User: The target is an unannotated protein from an Actinomycetes bacterium, possibly a single domain of it.

Target sequence: MQRLAEHAVTSIGSQLDAGAAAFQLFDSWAGNLTVDEYRQHVLPFSTFVFEQLANTHPHARGIHFGLGCDHLLELMQQAGATVIGLDWRTSIADARKRLGADTVIQGNLNPELVLGDVATAITGTDQVLADNAGNPAHIFNLGHGVQPATNPDVLAAIVHHVHERTAQ

Starting minibinder: HAGILASRSGEGGRSLTVLHPSSNSKTYVAFQVDLDDVEAFKQFVEALIKIARSEADDDDLDLIDAQEAAARAAIERMRQ

Backbone model:
Amino acid sequence: MQRLAEHAVTSIGSQLDAGAAAFQLFDSWAGNLTVDEYRQHVLPFSTFVFEQLANTHPHARGIHFGLGCDHLLELMQQAGATVIGLDWRTSIADARKRLGADTVIQGNLNPELVLGDVATAITGTDQVLADNAGNPAHIFNLGHGVQPATNPDVLAAIVHHVHERTAQ
Amino acid sequence: HAGILASRSGEGGRSLTVLHPSSNSKTYVAFQVDLDDVEAFKQFVEALIKIARSEADDDDLDLIDAQEAAARAAIERMRQ
Repeated sequence: MQRLAEHAVTSIGSQLDAGAAAFQLFDSWAGNLTVDEYRQHVLPFSTFVFEQLANTHPHARGIHFGLGCDHLLELMQQAGATVIGLDWRTSIADARKRLGADTVIQGNLNPELVLGDVATAITGTDQVLADNAGNPAHIFNLGHGVQPATNPDVLAAIVHHVHERTAQ
Repeated sequence: HAGILASRSGEGGRSLTVLHPSSNSKTYVAFQVDLDDVEAFKQFVEALIKIARSEADDDDLDLIDAQEAAARAAIERMRQ
């Protein structure tokens, strides 16, 4: 863990030096851990990463995201992330009840809806926006990474719809 | 500007995340791609080009055409 944490800090720091505006610590496996296992084995790693980067790059925002991490959200916030990323299985409204009303949330369109037609994707987009209830502390996320089967027209339609529905 | 995120998995993998703002909205849209998945990267780039075209005025279209041509050539090299 310690060597991985140091490599992560160096890699992210180099990307921030090259002009990246923010960073994200993505954890694809931590969701399989209990709260106690995460606290003991992962939280020190995540805390080190966020603390070091807050010291060297204080203006960069840090996002912490993990698949299946609904039970770990409080610990992920404790690690020092300024943005908490949710997968599609956690309600934005419920996450804010647990983490605080002003918590900056990234999330959380169901990825199956991105692989369908535009109308289905837009309906899902509206459901996420409704769950967020117009809170400005929100980064809309497409649920997961882009896949080979993803239709670029659907991605573009989602972006435009989010911007239209949140226009001032 | 669109914000580019430095992204890191706990397993040491590489990904790219783009935050896409709009001139008239405060809500960013984030989407991510595995840099080692060529076909997913193709779809990611095509989406970014489509979004750029939909937001461009007529003065930007030649630049966007050049960027699209360069991106398509790079994707073809990745497939070889």

How does this design sit on the target?

Reply: Its first strand pairs with the backbone of target A22, Q24 and F26, and its third with target F140 and L142. Its first helix lies across target V146, P148, P152 and L155, while a loop reaches target H163 and T166. All structures and outcomes here are predictions, with no measurements behind them.

User: What does F to M at position 44 do in the first trial?

Reply: Predicted affinity rises sharply, making this the current lead. Like the phenylalanine, this helix methionine rests against target V146. Binder F31, L35 and L48 gain contacts with target I158, P148 and L155 respectively, while binder L19, V33 and D37 lose contacts. The flexible side chain may let neighbouring hydrophobic groups settle better than the rigid ring does.

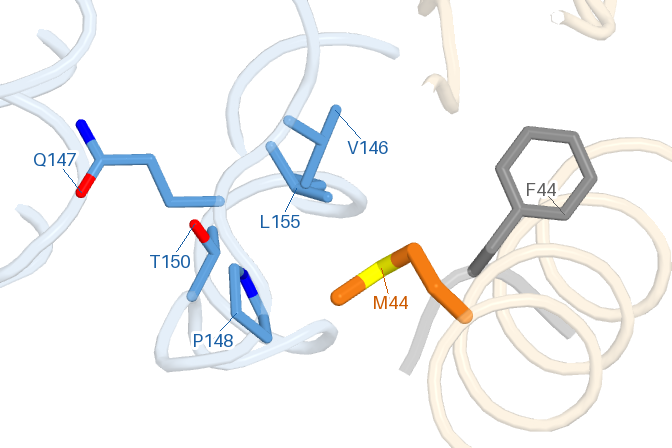
F to M at position 44, with the old side chain gray, the new one orange, and target residues including V146, T150 and L155 blue. Here and below, any dashes link polar atoms that lie close in one sampled model; the discussion ignores those that don't recur across predictions.

User: And V to W at position 29?

Reply: It scores below the current lead. On the third strand, valine fits against target F140, V159 and V162. Tryptophan keeps only V159 of these and meets target H163, which binder H20 and S22 let go. The indole is probably too large for this spot.

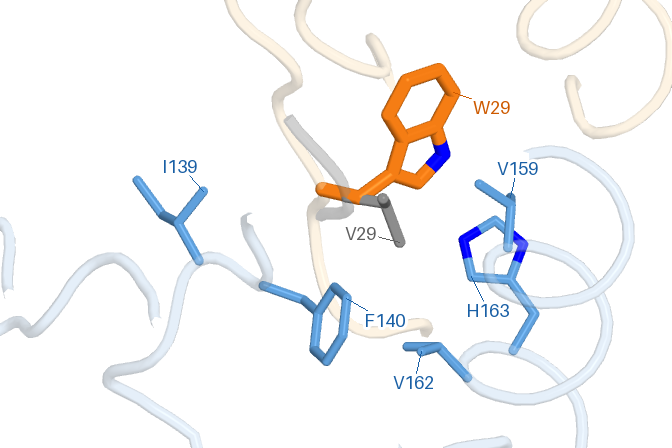
V to W at position 29, with target F140, V159, V162 and H163.

User: What about A to M at position 6, R to Q at position 8 and Q to H at position 32?

Reply: Predicted affinity is about level, so the current lead stays. In the first strand, binder M6 adds packing with target Q15 and A20, and binder Q8 with target I12, and backbone pairing extends. In the third, binder H32 loses glutamine's hydrogen bond to target Q24. Gains and losses may cancel.

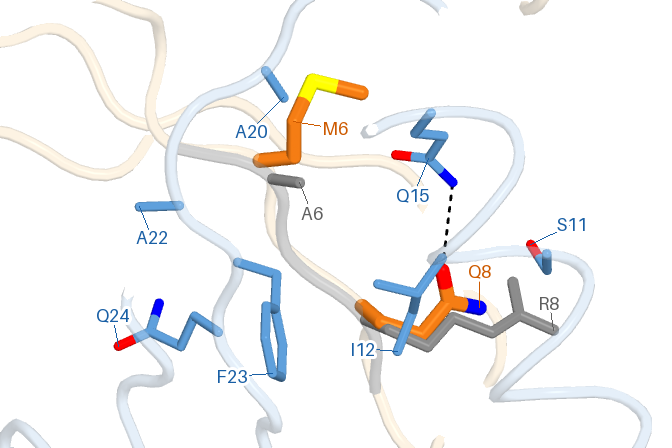
R to Q at position 8 and A to M at position 6, with target I12, Q15, A20 and Q24.

User: How does E to D at position 55 fare?

Reply: It scores about the same and is not kept. The helix glutamate leans on target V159, whereas the shorter aspartate hydrogen-bonds to target H160, apparently an even trade.

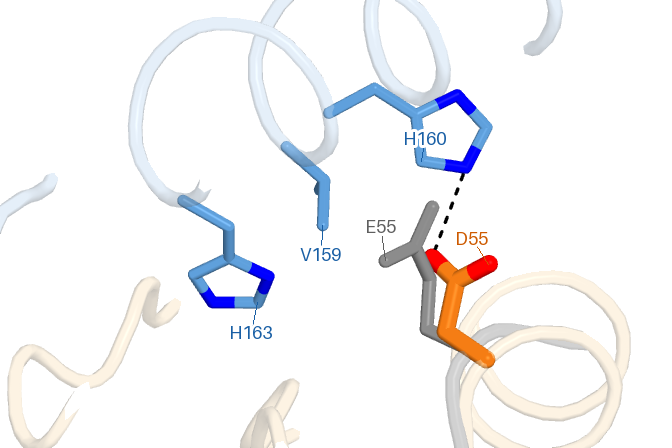
E to D at position 55, with target V159, H160 and H163.

User: What follows from I to G at position 4, E to A at position 11 and H to F at position 20?

Reply: Predicted affinity rises, and all three loop mutations enter the current lead. Binder G4 only grazes target A20, where isoleucine packs, and position 11 has no lasting contact either way. Binder F20 keeps histidine's contact with target V159 and its backbone hydrogen bond to target H163. A nonpolar ring may suit that valine better, but the trial cannot separate the contributions.

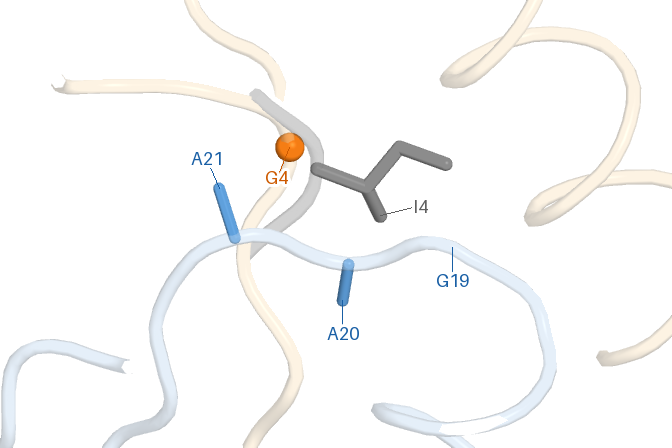
I to G at position 4, with target G19, A20 and A21.

User: And S to R at position 22, S to A at position 25 and Y to R at position 28?

Reply: This design scores above the current lead and replaces it. Binder loop positions 22 and 25 still touch target H163, and strand position 28 still pairs with target F140. Alanine gives up serine's hydrogen bonds to target T166, but the backbone of binder K26 now bonds there, and binder T27 reaches target H138. The loop may be better seated, though no single mutation can be credited.

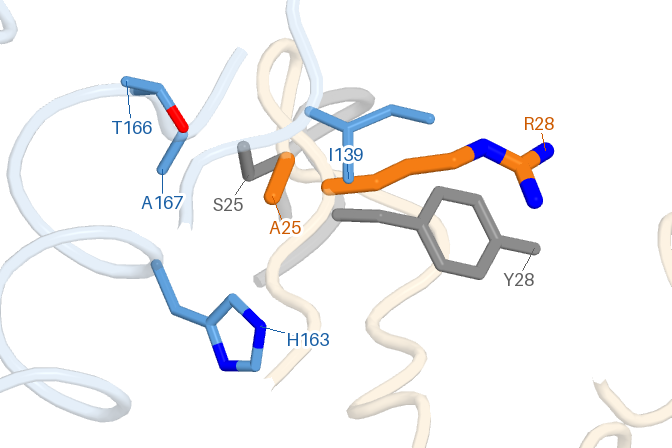
S to A at position 25 and Y to R at position 28, with target I139, H163 and T166.

User: What about R to K at position 14, N to T at position 24 and Q to T at position 32?

Reply: Predicted affinity falls. Binder position 14 stays clear of the target, and position 24 keeps its backbone bond to target Q168. Binder T32 hydrogen-bonds to target N141 instead of Q24. The binder also shifts, pulling its L35 off target P148 and its M44 off target V146, which may account for the decline.

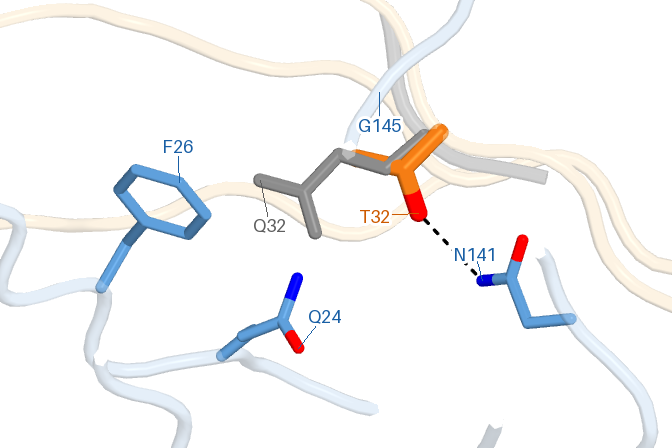
Q to T at position 32, with target Q24, F26, N141 and G145.

User: How do G to F at position 4, F to I at position 20 and R to I at position 28 compare?

Reply: They score roughly level with the current lead, which stands. Binder F4 merely brushes the surface around target A21, binder I20 preserves the contact with target V159, and binder I28 the backbone pairing with target F140. Packing elsewhere is both gained and lost. These positions seem fairly tolerant.

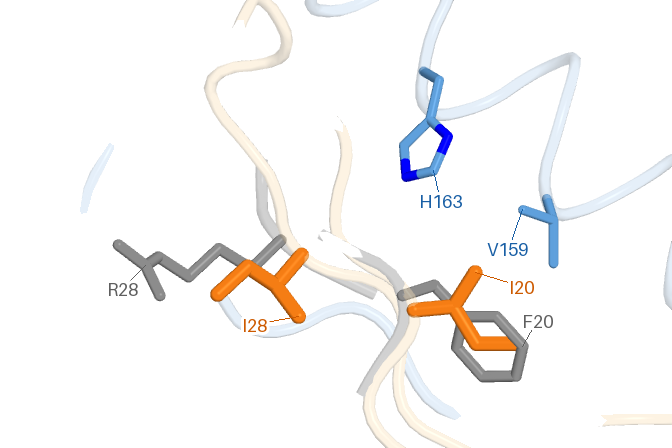
R to I at position 28 and F to I at position 20, with target V159 and H163.

User: What does R to A at position 8 do alone?

Reply: Predicted affinity falls steeply. Alanine keeps the strand's backbone bond to target Q24 and even adds contacts with target I12 and F26. However, the binder moves, its L35 leaving target P148 and its M44 leaving target V146 and T150. Since glutamine is tolerated here alongside other mutations, side-chain size may matter more than charge.

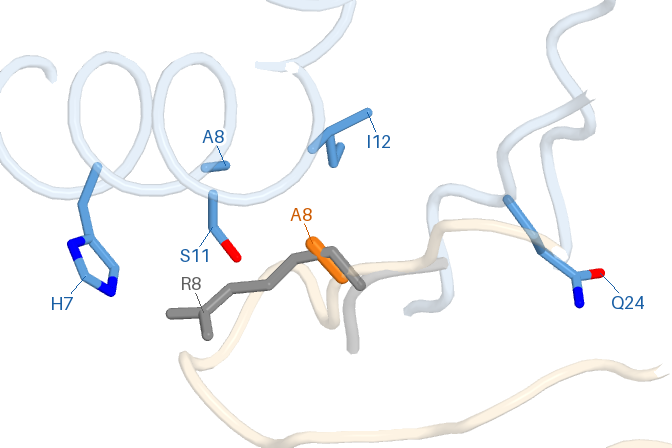
R to A at position 8, with target S11, I12 and Q24.

User: And G to P at position 10?

Reply: That scores far below the current lead. Glycine has no persistent contact, while proline meets target D27 and F45, but the binder shifts and its L35 and M44 lose the same packing. Proline restricts the backbone and lacks an amide hydrogen, which probably suits this strand poorly.

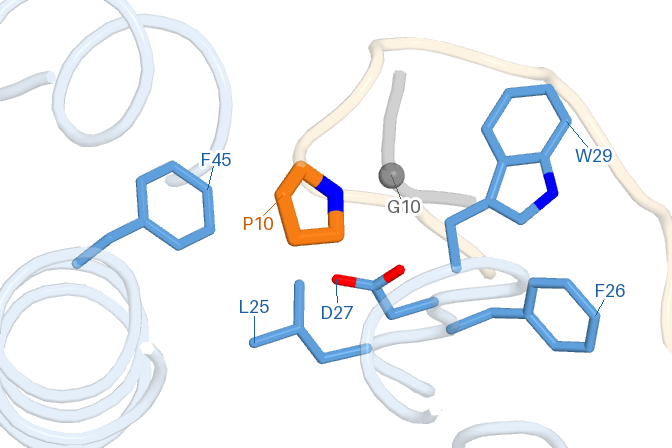
G to P at position 10, with target F26, D27 and F45.

User: What happens with S to Q at position 7?

Reply: Predicted affinity hardly changes, and the mutation is left behind. Neither residue at this first-strand position engages the target consistently.

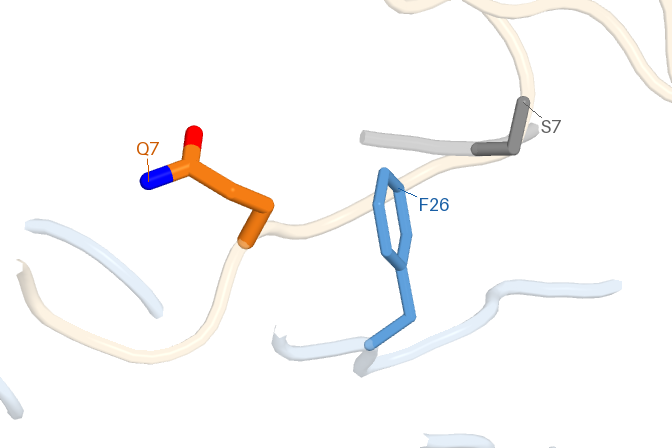
S to Q at position 7, with target F26 and the old binder overlaid on the new pose.

User: How about N to M at position 24?

Reply: There is a large fall in predicted affinity. Both loop residues bond through the backbone to target Q168, so the local contacts do not explain it. The binder does reposition, again parting its L35 and M44 from their target partners.

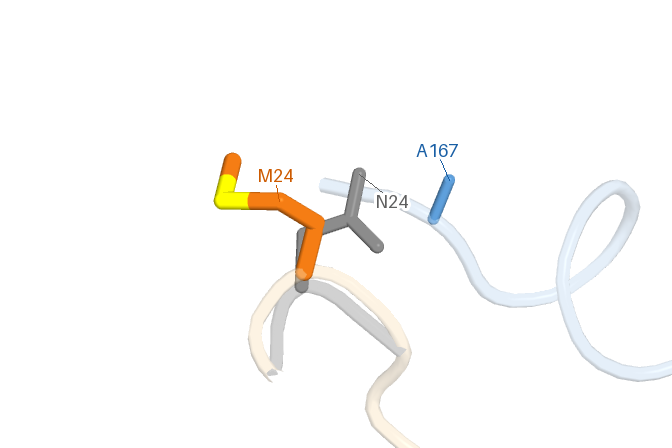
N to M at position 24, with target A167.

User: What of R to L at position 8, N to F at position 24 and A to I at position 25?

Reply: Together they score about even with the current lead and are not adopted. Binder L8 and F24 keep the backbone bonds to target Q24 and Q168, and binder I25 stays against target H163. So in this combination, position 8 does without a charge and position 24 does without asparagine.

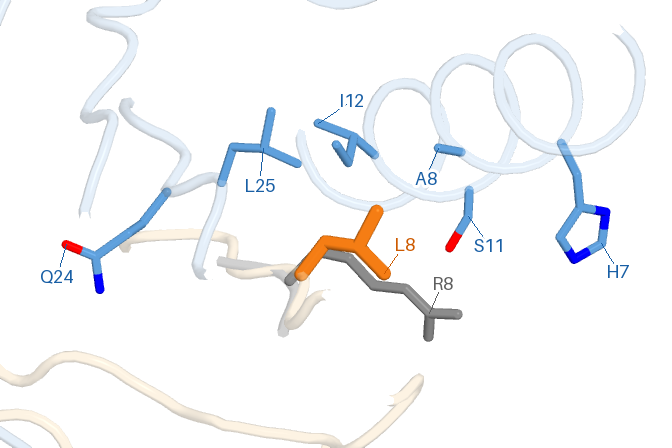
R to L at position 8, with target S11, I12, Q24 and L25.

User: And F to Y at position 20, K to R at position 26 and A to E at position 30?

Reply: The design scores below the current lead. Binder Y20 retains phenylalanine's contacts, and binder R26 adds packing with target P136 and T166. On the third strand, binder E30 gains a salt bridge to target R61 and lies against target I139, while binder E55 stops packing with target H163. A carboxylate beside a hydrophobic isoleucine could be costly, but the cause is not isolated.

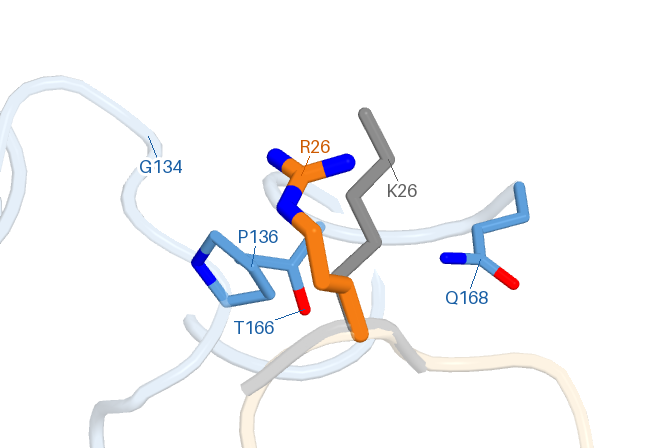
K to R at position 26, with target P136, T166 and Q168.

User: What comes of A to Q at position 2, L to Q at position 5 and A to S at position 11?

Reply: Predicted affinity falls a long way. Binder loop positions 2 and 11 have no stable contact before or after. In the first strand, binder L5 sits against target I63, and polar glutamine abandons that contact. The binder shifts, and its L35 and M44 lose their packing. Losing the leucine is a plausible cause, though it is not tested alone.

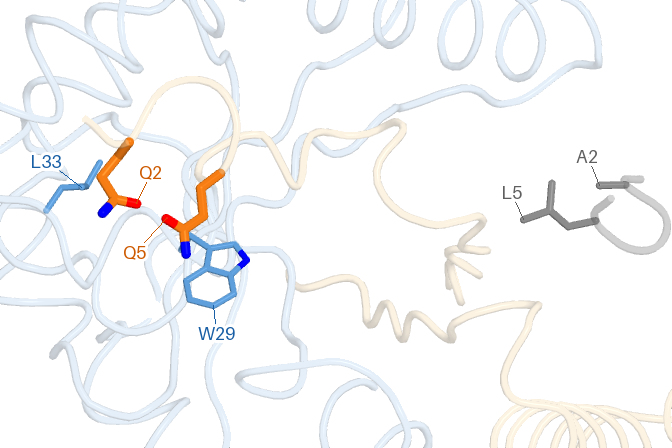
L to Q at position 5 and A to Q at position 2, with target W29 and L33 and the old binder overlaid on the new pose.

User: Which design comes out best overall?

Reply: The one from the sixth trial, which scores far above the start: HAGGLASRSGAGGRSLTVLFPRSNAKTRVAFQVDLDDVEAFKQMVEALIKIARSEADDDDLDLIDAQEAAARAAIERMRQ

It carries the new residues G4, A11, F20, R22, A25, R28 and M44, and its interface is modelled with confidence.

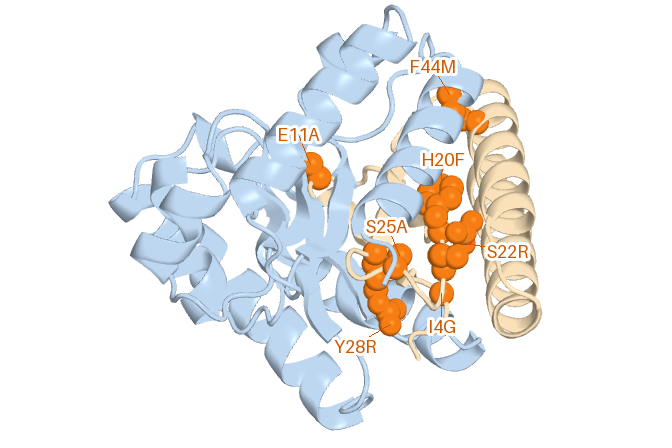
The final complex, with the target pale blue, the binder pale orange and side chains that differ from the start as orange spheres.

User: What does this target want from a binder?

Reply: The predictions favor backbone pairing supported by well-fitted hydrophobic side chains. Binder positions 8, 28, 30 and 32 supply backbone bonds to target Q24, F140 and V146, and the binder loop from 20 to 27 holds target H163, T166 and Q168.

The clearest preference is for flexible methionine over phenylalanine at binder position 44, against target V146 and T150. The favored design also has compact valine at 29 against target F140 and V162, leucines at 5 and 35 against target I63 and P148, and a nonpolar residue at 20 against target V159. Binder F31, never varied, sits among target L142, L155 and I158.

The predictions disfavor tryptophan at binder position 29, proline at 10, alanine at 8, methionine at 24 and probably a polar residue at 5. Added contacts alone are a poor guide: every large fall in predicted affinity comes with a shifted binder whose L35 and M44 lose their packing, even when the mutated residue touches more of the target.